# Shaping a minibinder for 14-3-3 gamma-1

The target is 14-3-3 protein gamma-1, from jawed vertebrates.

Target sequence: MVDREQLVQKARLAEQAERYDDMAAAMKSVTELNEALSNEERNLLSVAYKNVVGARRSSWRVISSIEQKTSADGNEKKIEMVRAYREKIEKELETVCQDVLNLLDNFLIKNCGETQHESKVFYLKMKGDYYRYLAEVATGEKRAAVVESSEKSYSEAHEISKEHMQPTHPIRLGLALNYSVFYYEIQNAPEQACHLAKTAFDDAIAELDTLNEDSYKDSTLIMQLLRDNLTLWTSDQQDDEGGEGNN

Starting binder: LREEIKEKFRQIAKFVDNEDRALRHARFWLKRNGYNQYLKPGALRGDDAHPEMKELLIEIYREVL

Structure prediction before any mutation:
Amino acid sequence: MVDREQLVQKARLAEQAERYDDMAAAMKSVTELNEALSNEERNLLSVAYKNVVGARRSSWRVISSIEQKTSADGNEKKIEMVRAYREKIEKELETVCQDVLNLLDNFLIKNCGETQHESKVFYLKMKGDYYRYLAEVATGEKRAAVVESSEKSYSEAHEISKEHMQPTHPIRLGLALNYSVFYYEIQNAPEQACHLAKTAFDDAIAELDTLNEDSYKDSTLIMQLLRDNLTLWTSDQQDDEGGEGNN
Amino acid sequence: LREEIKEKFRQIAKFVDNEDRALRHARFWLKRNGYNQYLKPGALRGDDAHPEMKELLIEIYREVL
């Protein structure tokens, strides 16, 4: 039986070796020990699965692009091969997302105490993210279900973060970033996306003196990312295809 | 081109979970920091805007996936 410290060390080694499947398996085993994760362990878990699911998401976009181009060619054998490969990638992506969502529901969120607001926001944001990844590839009623689950998780995280975390906290800012992207890209709600991003940015600006020496680089970067999105999304709403190239 | 630019792009990739969005943020950062000459004569995304920027893009994509 491998003990907890050995599993965490295996995850650190797997990260250095860029073996993210091994990294995720190790941190899944740590999580299943049913004890709260330290900040390091939480980050190792998050990094591992981000890379594992990220590889599938990237592959899915490549194959989906090829599928769209191939459907115009009329080559039935190639069209079917490309579709089958996209579906294989979708299955892998769905499996990874379900693993993460099960860890979140059965261990990580379940074990958050009433005062562990930061951890709960982190895990609820993560739940929203992985349902969002499912929504990127789903259609029909399946898509509607995962979109609803994503929004519910983000909304709960958002409410907790507003009540219990400073507006400059990188987790609160990162939640606002991803939740606004959810509105823009998944819900096609650019006004809600802009409002959420602008509110998060403005609230952080109003309390810049609360920046922490240990996290101010992350916080200021995320604030810049929010502003970048606002600039881009405001330009998209003007229905102007040529203006961004001029500065 | 430097380690500063590479480190900034790595930081962007830490918080942005989509390659296209990360690239757009990288473009905004370059404009803000006076590196506009590296964005001419083309767009940052996959284009040959400048040899130094193309090399940096390749490095970032290897890290972001």

All structures and outcomes here come from computational prediction, and none has been measured.

## The binder's central loop and second helix

The first candidate is D17Q+H25Y. In the binder's loop, D17 forms a salt bridge with target R132 and hydrogen bonds with Y133 and R57, while H25, on the second helix, meets target L225, D228 and N229. The pair ranks far worse than the parent sequence, here the starting binder. It cannot be placed reliably on the target, so neither replacement can be singled out.

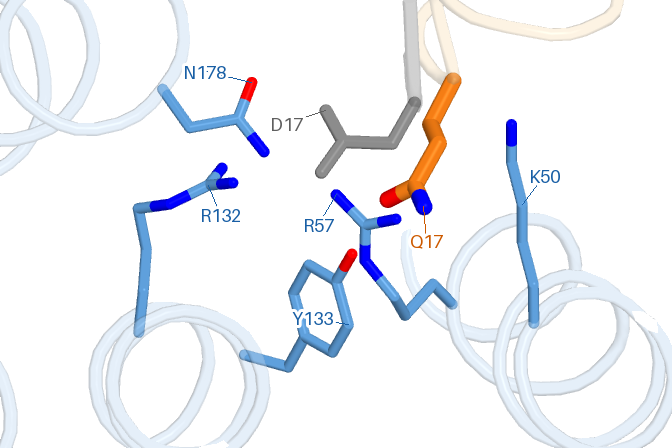
D17Q overlaid on the parent's pose near target R57, R132 and Y133, with the old side chain gray, the new one orange and target residues blue. Throughout, dashed lines are the polar contacts of just the one model drawn; the text follows the consensus of the predictions, so the two can differ.

Next comes F28H+R32Y, on the second helix. F28 rests against target D228 and T231, and R32 pairs with D228's negative charge. This candidate ranks worse. H28 keeps only D228 and Y32 finds no lasting partner, so lost packing, lost charge pairing or both may be responsible.

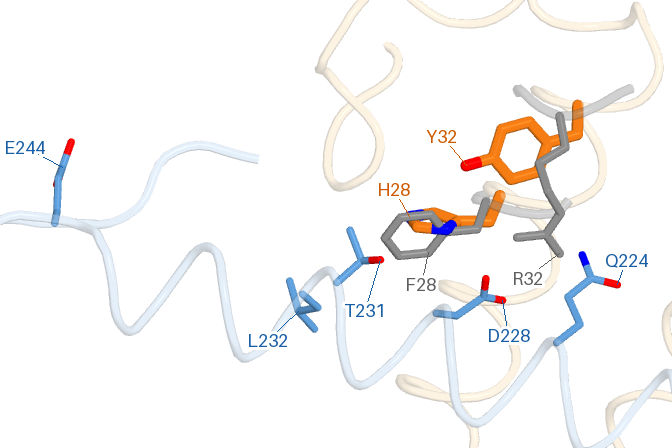
F28H+R32Y near target Q224, D228 and T231.

N18D puts an acid at a loop position that just grazes target R61. The ranking holds level. D18 forms salt bridges with target R57 and R61, but binder E19 lets go of target S58 and R61, possibly cancelling the gain.

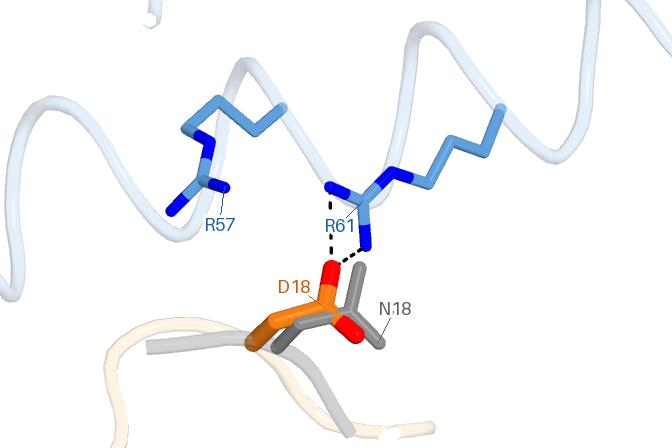
N18D with target R57 and R61.

R21I replaces a second-helix arginine that lies against target V181 and pairs with E185, despite the nearby positive charges of target R57 and R132. The result is far worse. Isoleucine hardly reaches E185, and binder V16 and E19 lose contacts too. Arginine's length and charge probably outweigh any repulsion.

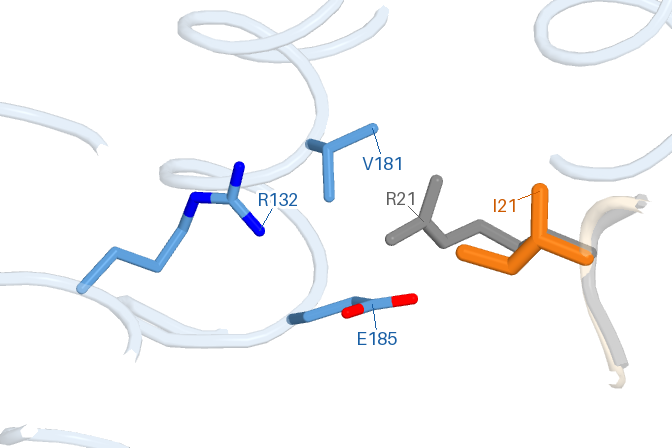
R21I among target R132, V181 and E185.

N18E tries a longer acid in place of the asparagine that skims target R61. It ties with the parent sequence. E18 gains a salt bridge to R61 as binder E19 loses its own, which looks like a simple exchange of partners.

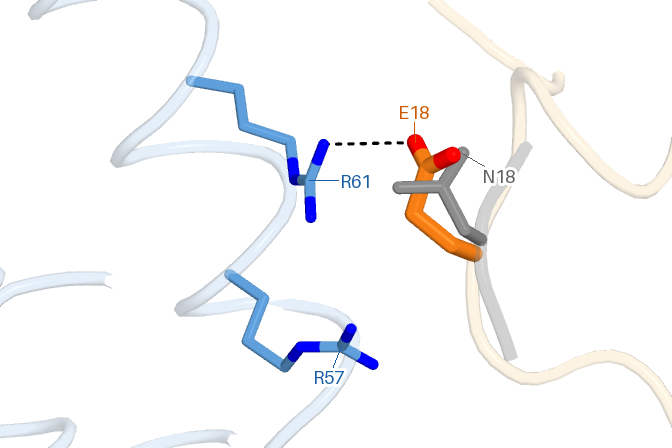
N18E beside target R57 and R61.

## Along the first helix and into the loop

F15A removes a first-helix ring that sits against target D218, L221 and I222. The candidate ranks about the same. Alanine makes only glancing contacts, and binder K14 and V16 lose interactions as well. The contacts do not explain why this is tolerated.

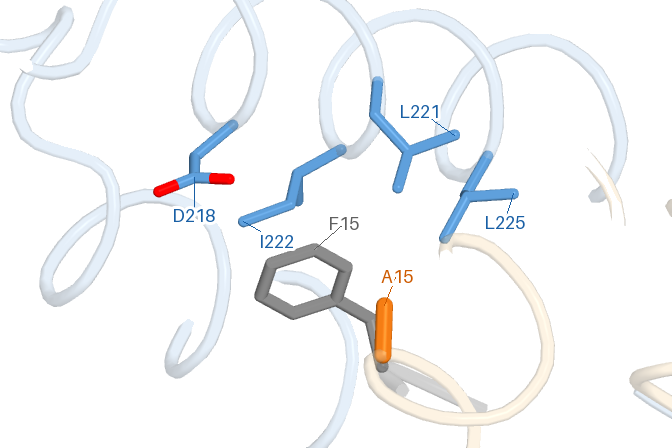
F15A facing target D218, L221, I222 and L225.

Q11M changes a first-helix glutamine at the edge of target L221. Again, the ranking hardly moves. Methionine settles against target K217 and L221, but this extra packing apparently adds little.

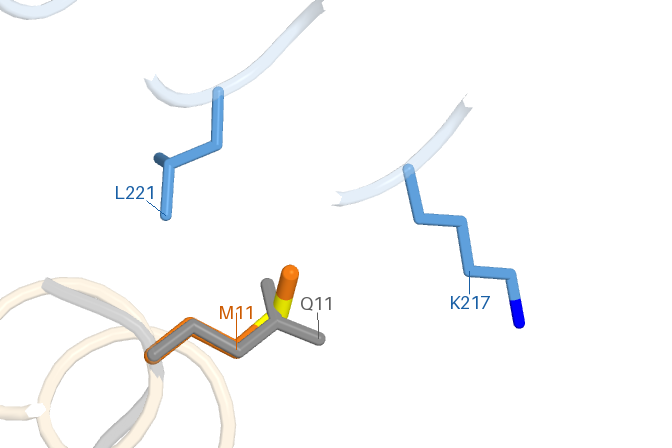
Q11M next to target K217 and L221.

A13V enlarges a first-helix residue whose backbone hydrogen bonds to target K50. It ranks better and becomes the parent sequence. The backbone bond persists, while binder E19 loses target S58 and R61, so the interface offers no clear explanation. Valine may improve packing within the binder.

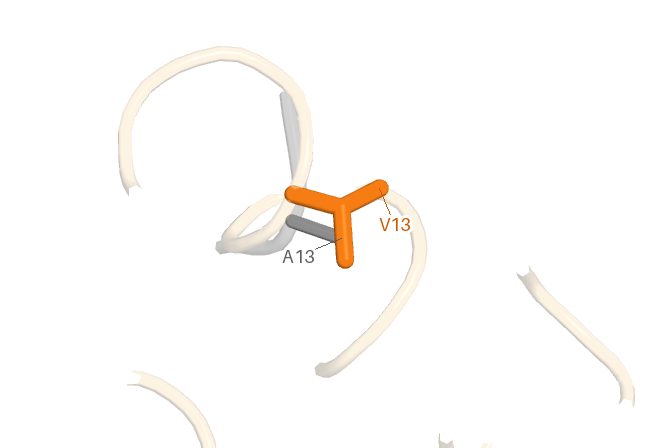
A13V, with no target residue near enough to draw.

On the same helix, K8Y replaces a lysine that brushes target L221. This ranks better and is carried forward with A13V. Tyrosine lightly touches target L221, L225 and D228, binder I12 now packs against L221, and binder R45 pairs with target D239. An aromatic ring plausibly suits these leucines better than a charged side chain.

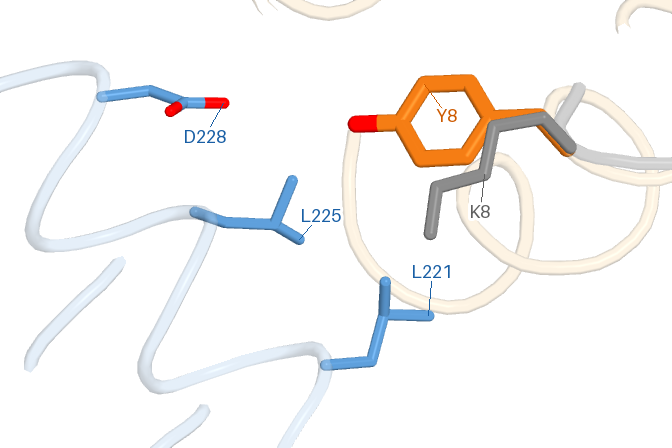
K8Y alongside target L221, L225 and D228.

N18D returns in this new background, where the loop asparagine faintly contacts target R57 and R61. Once more it is a tie. Aspartate bridges to both arginines but also sits near target E136, whose negative charge may offset the attraction.

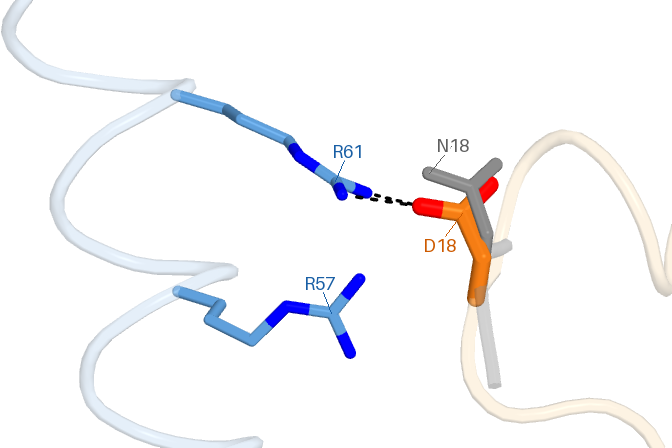
N18D in the updated binder, near target R57 and R61.

F15Y adds a hydroxyl to the ring now lying against target D218, L221, I222 and L225. The ranking is essentially unchanged. Tyrosine gains a hydrogen bond to D218 but gives up L225, and binder R45 loses target D239. With alanine also tolerated, this position seems undemanding.

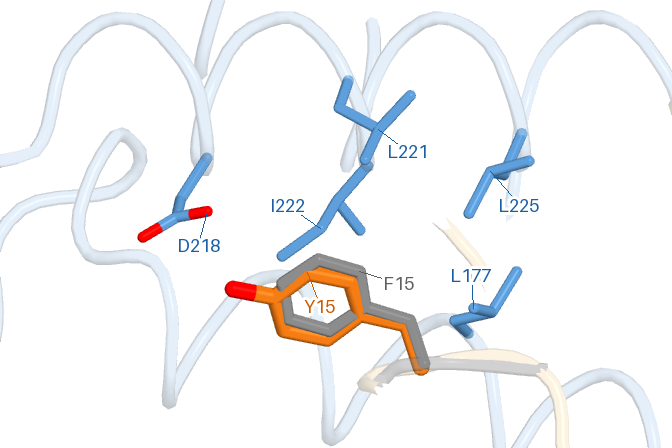
F15Y near target D218, L221, I222 and L225.

## Across both helices

R24G+R27V removes two arginines from the second helix. R24 only skims target L232, and R27 has no consistent target contact. The candidate ranks better, and both replacements join the parent sequence. Neither new residue engages the target steadily, and binder R45 loses its bridge to target D239, so contacts leave the gain unexplained. Less positive charge might suit the target's arginine-rich patch, but neither replacement is tested alone.

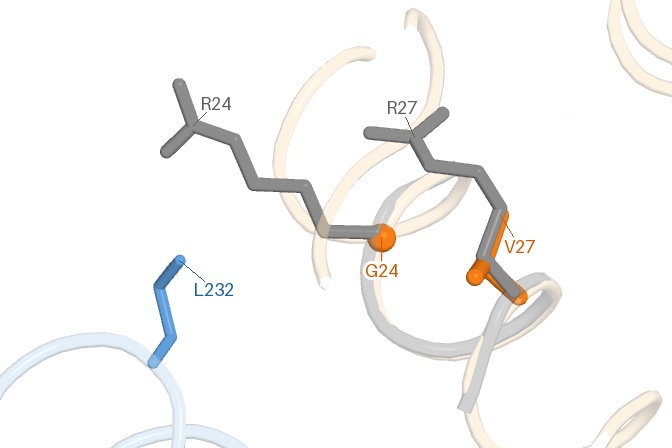
R24G+R27V with target L232.

Back on the first helix, V13L lengthens the residue whose backbone bonds to target K50. It ranks level with the parent sequence, so valine stays. Leucine keeps the same bond, and its extra bulk appears to offer nothing further.

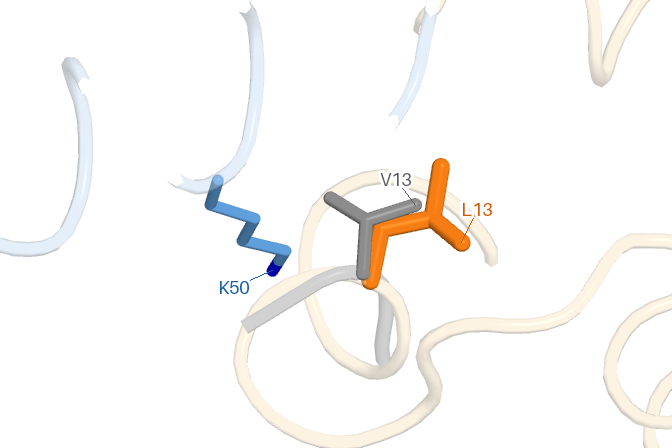
V13L beside target K50.

R32L replaces the second-helix arginine that leans on target Q224 and pairs with D228. Little changes in the ranking, although leucine has no lasting target contact. The salt bridge thus looks dispensable here, hinting that the earlier F28H+R32Y setback owes more to F28H or to tyrosine itself.

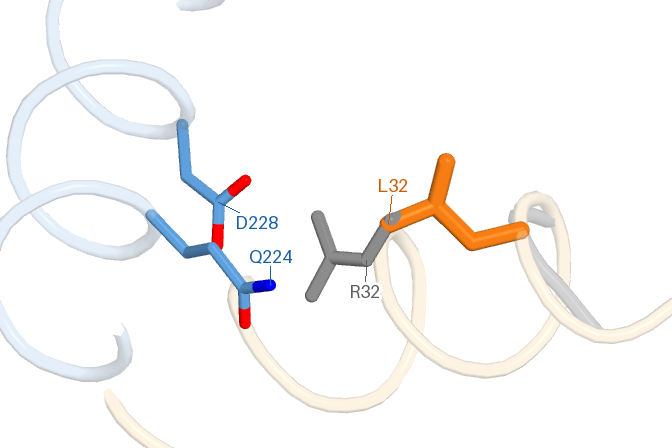
R32L opposite target Q224 and D228.

H25Y now comes alone, replacing a histidine that packs against target L225 and D228 and hydrogen bonds to D228 and N229. It ranks about the same and is not kept. Tyrosine covers that surface and retains the N229 bond, though binder F15 and V16 lose target L225. This points to D17Q as the likelier cause of the first candidate's fall, although the backgrounds differ.

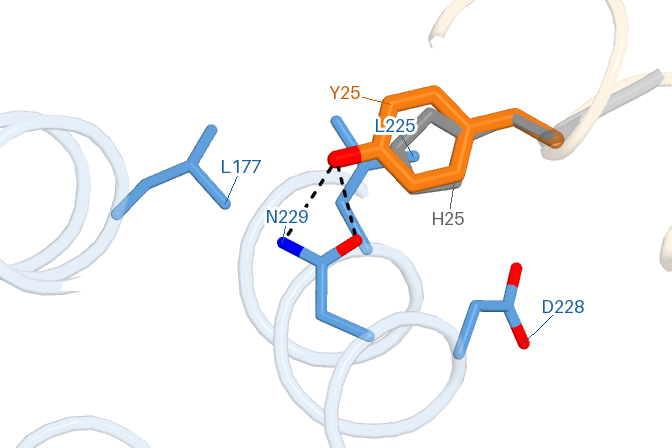
H25Y among target L177, L225, D228 and N229.

## The interface as a whole

The best design carries K8Y+A13V+R24G+R27V. It ranks far better than the start, and its interface is predicted with confidence.

Final binder: LREEIKEYFRQIVKFVDNEDRALGHAVFWLKRNGYNQYLKPGALRGDDAHPEMKELLIEIYREVL

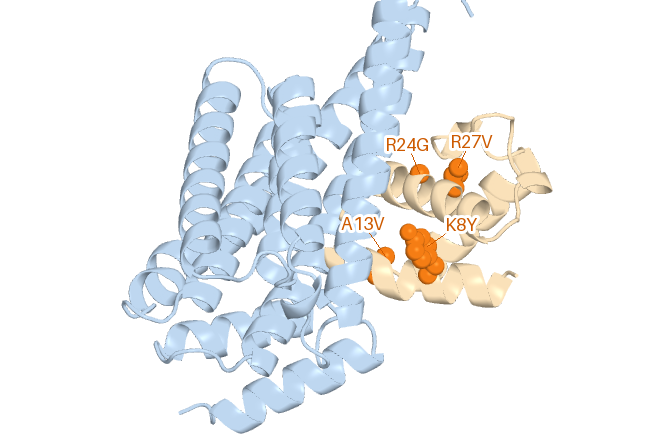
The final complex, with the target pale blue, the binder pale orange and side chains that differ from the start as orange spheres.

The predictions favor complementary charges at the center: a long, positive side chain at binder position 21 reaching target E185, and probably aspartate at 17 for target R132 and Y133. Nearby, binder I12, F15 and V16 cover the hydrophobic patch around target L221 and L225, although position 15 also accepts alanine or tyrosine. Histidine or tyrosine serves at 25, and phenylalanine is the safer choice at 28.

Around that core, they favor tyrosine at 8, valine or leucine at 13, and glycine at 24 together with valine at 27. Salt bridges from positions 18 and 32 bring little predicted benefit. The changes to avoid are trading binder R21 for a shorter hydrophobic residue, combining F28H with R32Y and, less certainly, removing the charge from binder D17.